# Designing a minibinder for an Enterococcus ArpU regulator

The target is an ArpU family phage packaging/lysis transcriptional regulator from Enterococcus.

Target sequence: MIELLNEIDKKASRKNAKKVLNKYRVLEKIAGRKITLQGVEISDMPKGQASHDTLENQIIKRIDAENECLNILEAIDQLADRERKTLKLAFISSNPCTTLQMAYELQYSERSIERIKSNALIQFAYAYKNGELLVWR

Starting binder sequence: DIDTLYFDVEGLIFELEYNEDTGELKLTLLGIEGPFNLSEEMIKELAEELAEEFKNIMEDLDEEVSEEFIEELKEAFYEEVEENLKNQ

Backbone model:
């Protein structure tokens, strides 16, 4: 039997997209801030406990977080206008928007926002790292 | 297959790596955002907050979560906090 068309598993692909998008706000904090332990910056780990390997791992995590944030934003920028705006409000903006707030801001019904978000997650799955999030049937 | 999640629990920034197939997890405190005044009671409350946020994420992803995994997550929280914050 020859399959002429491959279809994605939309439910699984949206789930993968949500997993990635839900990381953005915390990744941005990791990438853009000095993270400290009770008034001690990461670069100033507890006295006598800081090590070269530990400091290097934290620098690597910050760089990885920055790169992942860029990958997410790059994928979002490829989306159609209303889908892009919806994902930015839901996952990127400093304060998360509820469905009602997105409906008001974008001038759609709440039901339309849910549909747009559902479509936006698929578009994101196609766009992120050349389709890396897609699950195929 | 290892999944990764990130949490901001009242300024405590965590990375959670977990394998849904084996039930294994690793929680890592990446750092603290802002000032802290930690007591034993606050640590208990924060562990419950982490557990609730994890459950909410899993519900949004239509994933089931065992109570056994939740208790293991809270134990990992206590261990990570004690290792990184109370030993200062």
């Amino acid at each position: 039997m020859i399959e002429l068309l491959n279809e994605i598993d939309k439910k699984a692909s949206r789930k993968n997209a949500k997993k990635v998008l839900n990381k953005y706000r915390v990744l941005e904090k990791i990438a853009g801030r000095k993270i400290t332990l009770q008034g001690v910056e990461i670069s100033d780990m507890p006295k006598g406990q800081a090590s070269h390997d530990t400091l290097e791992n934290q620098i690597i995590k910050r760089i990885d977080a920055e790169n992942e944030c860029l990958n997410i934003l790059e994928a979002i920028d490829q989306l159609a206008d209303r889908e892009r705006k919806t994902l930015k409000l839901a996952f990127i903006s400093s304060n998360p928007c509820t469905t009602l707030q997105m409906a008001y801001e974008l001038q759609y019904s709440e039901r339309s926002i849910e549909r747009i978000k559902s479509n936006a997650l698929i578009q994101f799955a196609y766009a992120y790292k050349n389709g890396e999030l897609l699950v195929w049937r | 297959d290892i999944d990764t999640l990130y949490f901001d629990v009242e300024g405590l920034i965590f990375e959670l790596e977990y394998n849904e197939d084996t039930g294994e997890l690793k929680l890592t405190l990446l750092g603290i955002e802002g000032p802290f005044n930690l007591s034993e009671e606050m640590i208990k409350e924060l562990a419950e907050e982490l557990a609730e946020e994890f459950k909410n994420i899993m519900e949004d992803l239509d994933e089931e979560v065992s109570e056994e995994f939740i208790e293991e997550l809270k134990e990992a929280f206590y261990e990570e906090v004690e290792e990184n914050l109370k030993n200062q």

Every structure and binding outcome here is predicted by computation rather than measured.

## Design 1

Do the binder substitutions Glu33Ile and Glu63Arg leave binding unchanged?

No, predicted binding falls sharply. Binder Glu33, in a loop, forms salt bridges with target Lys29 and Arg33, whereas isoleucine only rests against Lys29. Arg63 replaces a salt bridge to target Lys15 with a positive charge near Lys15 and Lys19, probably turning attraction into repulsion. The binder shifts, and its Ile32 loses a backbone hydrogen bond to target Thr36. The starting binder remains the template, the best design so far.

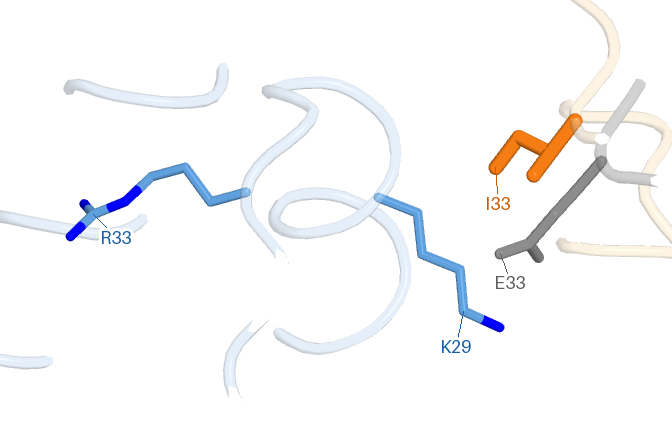
Glu33Ile beside target Lys29 and Arg33, with the old side chain gray, the new one orange and target residues blue. Only one of the repeated predictions is pictured each time, with dashes for its possible hydrogen bonds; the text follows the consensus of the predictions, so the two can differ.

## Design 2

Do Phe7Ala, Leu38Ser and Leu61Phe make the association less stable?

Yes, the predicted association is far less stable. In the template, helical Leu61 lies against target Lys15, Lys18 and Lys19, Phe7 grazes target Val26, and Leu38 has no lasting contact. The new binder cannot be placed reliably, so the cause is uncertain.

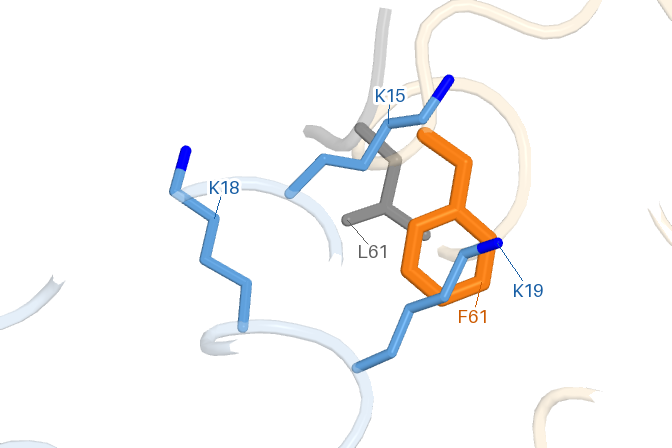
Leu61Phe laid onto the template's pose, with target Lys15, Lys18 and Lys19.

## Design 3

Is the combination of Phe7Ala, Asp60Tyr and Leu61Gln favourable for binding?

No, it is predicted to be strongly unfavourable, and no dependable binding mode emerges. Tyrosine lacks the charge that pairs binder Asp60 with target Lys18, and glutamine may suit the target lysines' hydrocarbon stems less well than leucine. Losing Phe7 could also loosen the binder's fold.

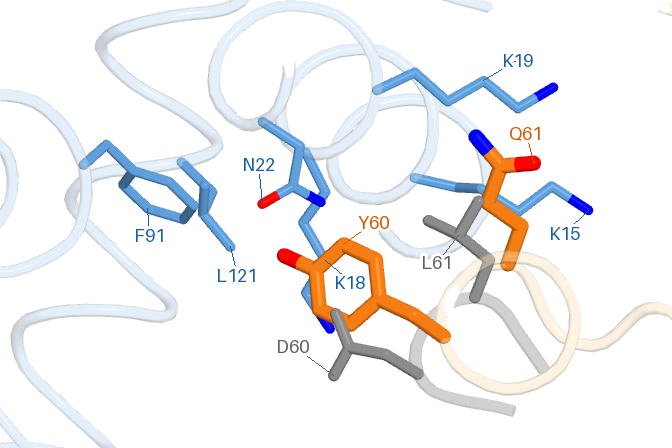
Asp60Tyr and Leu61Gln laid onto the template's pose, near target Lys15, Lys18, Lys19 and Phe91.

## Design 4

Suppose Gly31Ala and Leu61Phe were present. Would this be a poorer binder?

Yes, a much poorer one is predicted, with no clear placement on the target. Template Gly31, in the third strand, brushes target Ile35, Thr36 and Leu37. An added methyl group might crowd that loop, or phenylalanine might fit badly among target Lys15, Lys18 and Lys19.

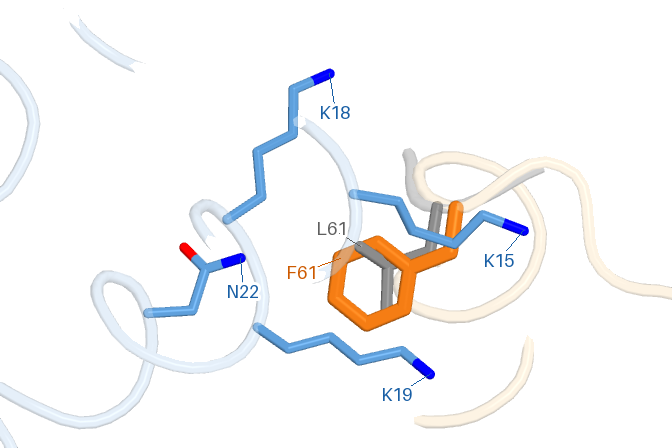
Leu61Phe with target Lys15, Lys18, Lys19 and Asn22.

## Design 5

Do Glu33Tyr, Asp60Trp and Gln88Tyr improve affinity?

No, predicted affinity drops. In a shifted pose, binder Tyr33 leans on target Lys29, and binder Trp60 touches target Lys18 and Phe91, with a backbone hydrogen bond to Lys18. These contacts apparently fail to repay the lost salt bridges to target Lys18, Lys29 and Arg33. Binder position 88 also loses its contact with target Pro46.

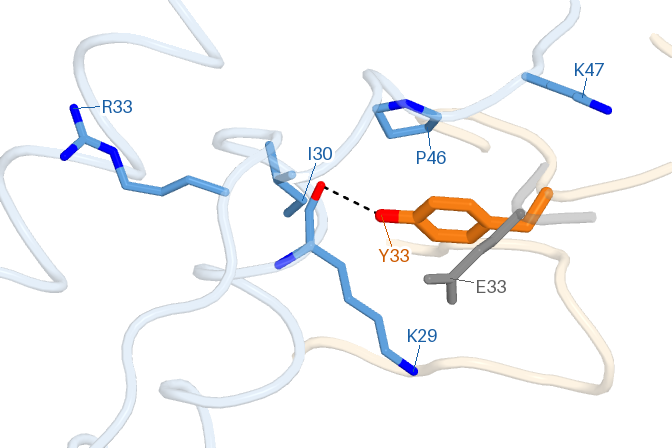
Glu33Tyr with target Lys29, Ile30, Arg33, Pro46 and Lys47.

## Design 6

Do Thr4Tyr, Tyr6Leu and Leu61Asp leave binding unchanged?

No, predicted binding goes down. Binder Tyr4 gains a backbone hydrogen bond to target Lys23, while Leu6 keeps tyrosine's contacts with target Lys23, Val26 and Leu27 but misses Ile30. Asp61 touches only target Lys15, suggesting that a negative charge cannot replace leucine's packing. As the binder moves, its Glu15 loses a salt bridge to target Lys61, and its Leu30 leaves target Ile30.

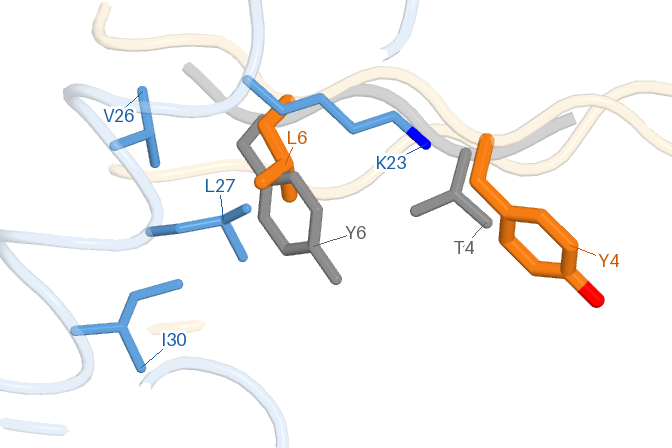
Tyr6Leu and Thr4Tyr with target Lys23, Val26, Leu27 and Ile30.

## Design 7

Do Phe7Tyr and Gln88Glu make the association less stable?

Yes, it is predicted to be much less stable, and no trustworthy pose is found. Template Phe7 only skims target Val26, and the terminal Gln88 rests on target Pro46. These modest contacts do not explain so large a loss.

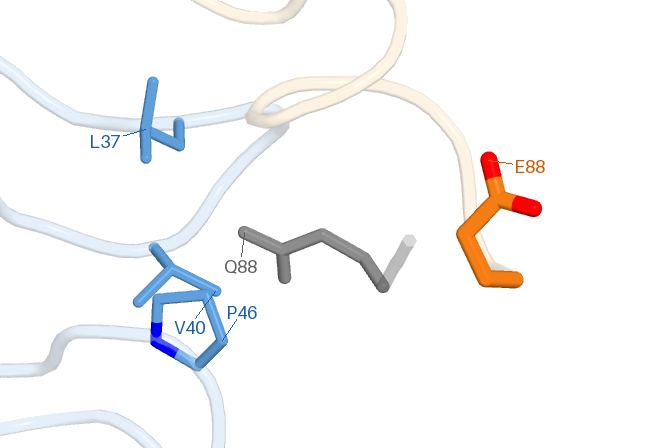
Gln88Glu laid onto the template's pose, with target Leu37, Val40 and Pro46.

## Design 8

Are Tyr6Leu, Ile32Val and Glu83Lys together favourable for binding?

Yes, they are predicted to be favourable, and this design becomes the template. Binder Leu6 covers target Lys23, Val26 and Leu27 without reaching Ile30, Val32 keeps the backbone bond to target Thr36, and position 83 has no persistent contact before or after.

The pose shifts, so that binder Leu30 forms a backbone-to-backbone hydrogen bond with target Gln38, binder Asn84 also bonds to Gln38, and binder Glu63 settles against target Lys15. These gains may outweigh the contacts lost with target Ile30 and Lys61, though no single substitution can take the credit.

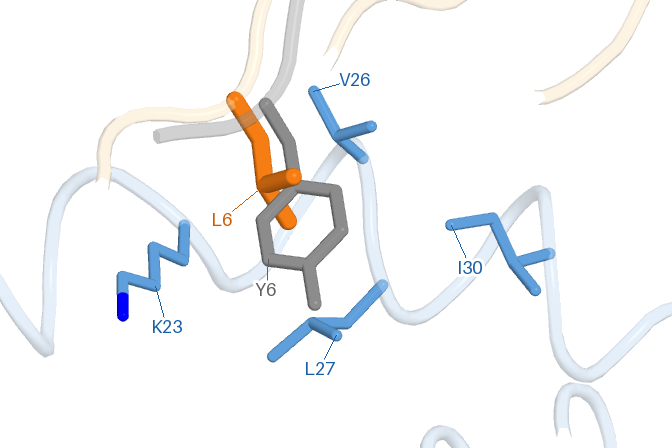
Tyr6Leu with target Lys23, Val26, Leu27 and Ile30.

## Design 9

Suppose the new template carried Glu33Leu and Asp60Ile. Would it become a poorer binder?

Yes, it is predicted to be far poorer. Binder Leu33 touches target Lys29 and Arg33, and Ile60 retains a backbone hydrogen bond to target Lys18, but the salt bridges to Lys29 and Lys18 disappear. The binder also shifts and loses its hydrogen bonds to target Gln38. Nonpolar contact seems a poor exchange for charge pairing here.

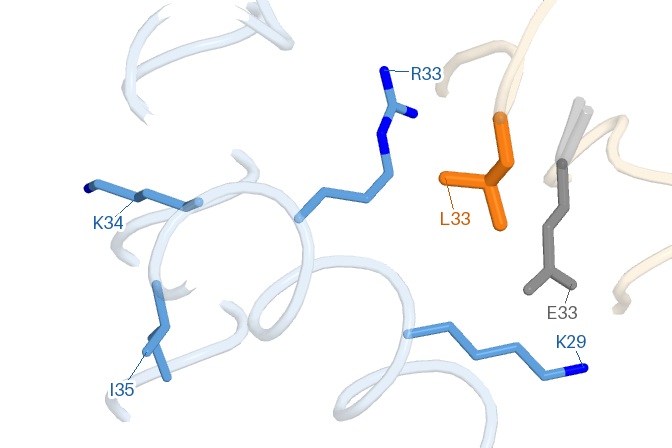
Glu33Leu with target Lys29, Arg33, Lys34 and Ile35.

## Design 10

Do Leu6Tyr and Thr28Tyr improve affinity?

No, computed affinity declines. Binder Tyr6 regains target Ile30 while keeping Lys23, Val26 and Leu27, and binder position 28, in the third strand, makes no consistent contact either way. The contacts do not account for the decline, which could come from either substitution.

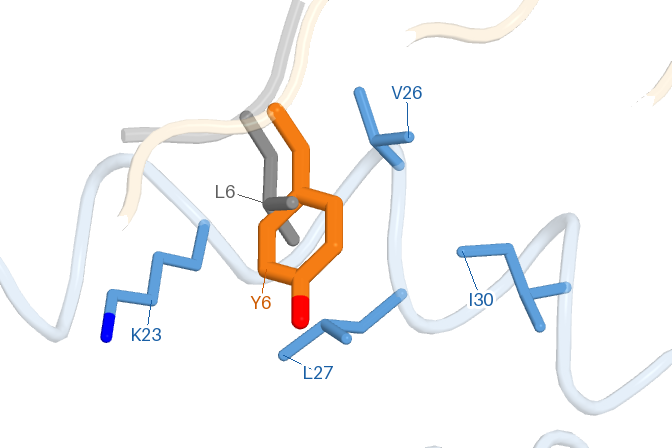
Leu6Tyr with target Lys23, Val26, Leu27 and Ile30.

## Design 11

Do Glu33Phe and Glu80His leave binding unchanged?

No, predicted binding drops steeply, and the binder's placement becomes uncertain. Template Glu33 pairs with target Lys29, whereas Glu80, in the second helix, has no regular target partner. Losing the salt bridge is the likelier cause, although an indirect effect of His80 remains possible.

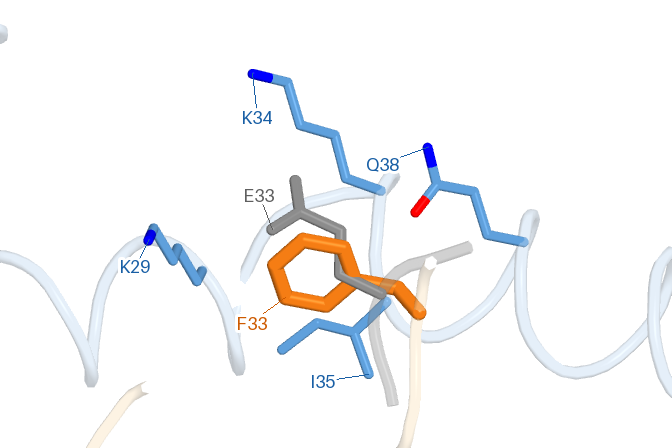
Glu33Phe with target Lys29, Lys34, Ile35 and Gln38.

## Design 12

Do Leu6Pro, Leu30Phe and Glu33Asp make the association less stable?

Yes, the modelled association is far less stable. Binder Pro6 touches the same residues as leucine, but proline lacks a backbone NH and may disturb the strand. In a shifted pose, Phe30 trades the backbone bond to target Gln38 for packing against target Ile30 and Lys61, and binder Asn84 also releases Gln38. The shorter Asp33 pairs with target Arg33 instead of Lys29.

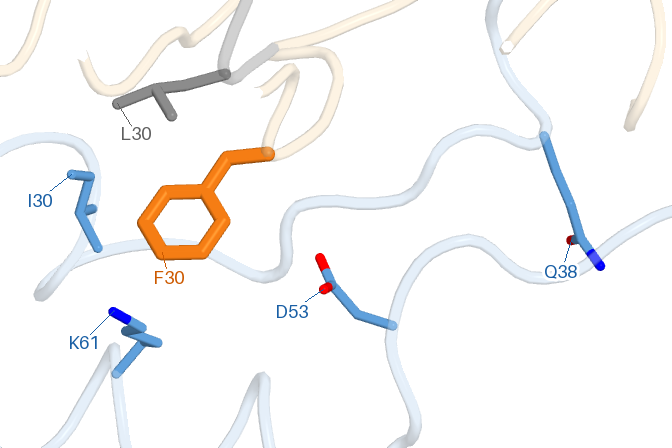
Leu30Phe with target Ile30, Gln38, Asp53 and Lys61.

## Design 13

Is Asp8Glu with Val32Glu a favourable change for binding?

No, the prediction is strongly unfavourable. Binder Glu8 preserves the salt bridge to target Lys29, but Glu32 loses the backbone bond to target Thr36. The binder moves, separating its Leu30 from target Gln38 and its Glu33 from target Lys29. The damage probably reflects the third strand losing its pairing with the target loop.

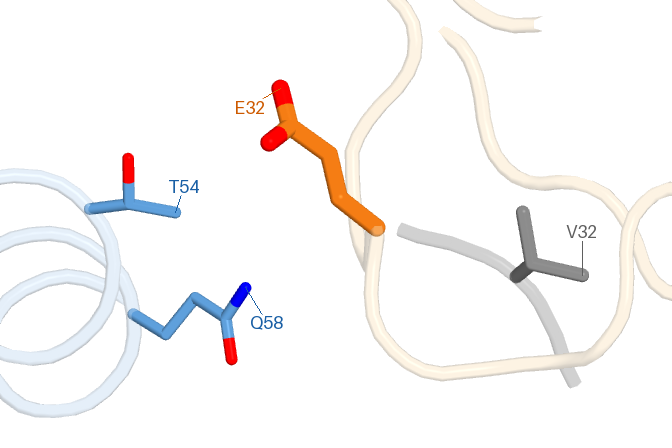
Val32Glu with target Thr54 and Gln58, the template laid onto the new pose.

## Design 14

Suppose Val32Ser and Met42Gln were present. Would this be a poorer binder?

No, a better one is predicted, and it becomes the template. Binder Ser32 keeps the backbone bond to target Thr36, and position 42, in the first helix, has no sustained contact before or after. Binder Ile13 gains packing against target Val26, but it also does so in designs 9 and 13. The contacts therefore leave the improvement largely unexplained.

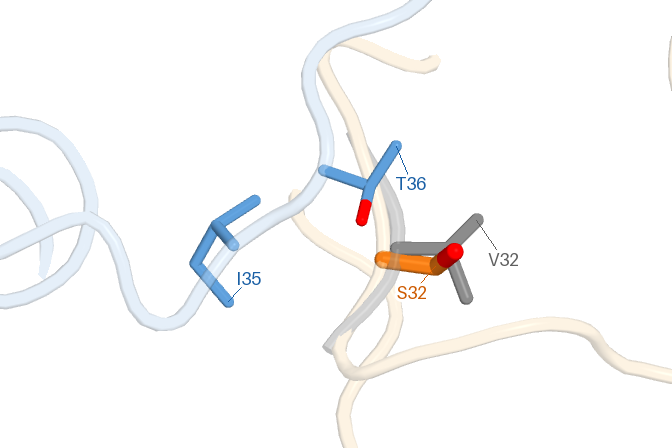
Val32Ser with target Ile35 and Thr36.

## Design 15

Do Ser32Val, Phe77Ile and Asn84Lys improve affinity?

No, predicted affinity falls greatly, with no convincing pose. Valine at binder position 32 supports the bond to target Thr36 in the previous template, so suspicion falls on the second helix. Phe77 has no lasting target contact but may support the binder's fold, while Lys84 adds positive charge where asparagine grazes target Gln38.

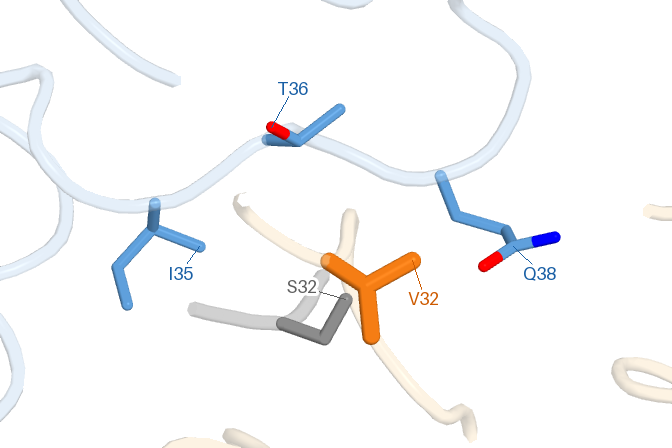
Ser32Val laid onto the template's pose, with target Ile35, Thr36 and Gln38.

## Design 16

Do Ser32Val and Leu61Ile leave binding unchanged?

No, predicted binding weakens. Binder Val32 still bonds to target Thr36, and Ile61 still meets target Lys15, Lys18 and Lys19, but neighbouring Asp62 loses its salt bridge to target Lys11. Isoleucine branches closer to the backbone and might nudge that loop, though the return to valine may also matter.

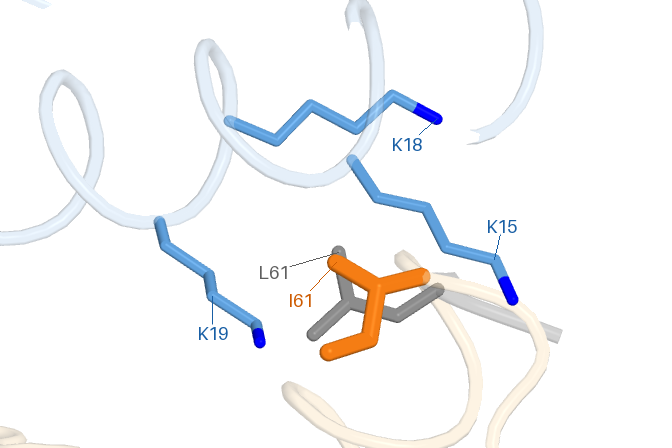
Leu61Ile with target Lys15, Lys18 and Lys19.

## What this target wants from a binder

Design 14 is the best overall and is predicted to bind far better than the starting binder. It carries Tyr6Leu, Ile32Ser, Met42Gln and Glu83Lys.

Final sequence: DIDTLLFDVEGLIFELEYNEDTGELKLTLLGSEGPFNLSEEQIKELAEELAEEFKNIMEDLDEEVSEEFIEELKEAFYEEVEKNLKNQ

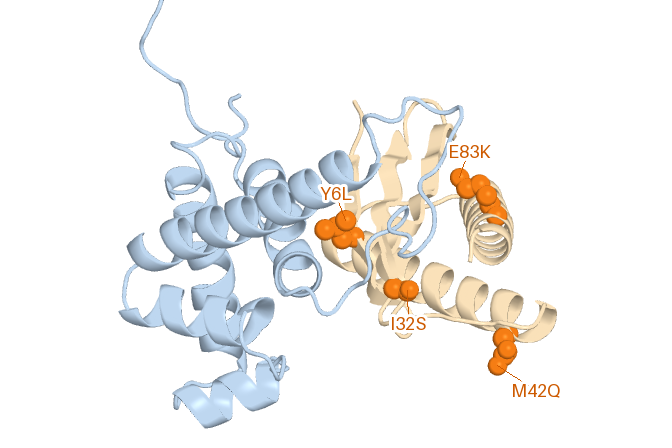
The final complex, with the target pale blue, the binder pale orange and side chains that differ from the start as orange spheres.

The predictions favour acidic side chains facing the target's lysine-rich helical surface. Binder Asp3, Asp60, Asp62 and Glu63 pair with target Lys19, Lys18, Lys11 and Lys15 respectively, while binder Asp8 and Glu33 share target Lys29.

Between these charges, they favour medium-sized aliphatic residues: binder Leu6 against target Lys23, Val26 and Leu27, binder Ile13 against target Val26, Ile30 and Ile35, and binder Leu61 against target Lys15, Lys18 and Lys19. They also favour backbone pairing from binder Leu30 and Ser32 to target Gln38 and Thr36. Serine, valine and isoleucine can all hold the Thr36 bond, whereas the design with glutamate loses it.

Because every design combines substitutions, the cautions are inferences. The predictions argue against replacing binder Glu33, Asp60 or Leu61, putting positive charge at position 63, or disturbing the strands with proline or added bulk. Binder Phe7 and Phe77 also seem best kept, although they contribute little or no direct contact.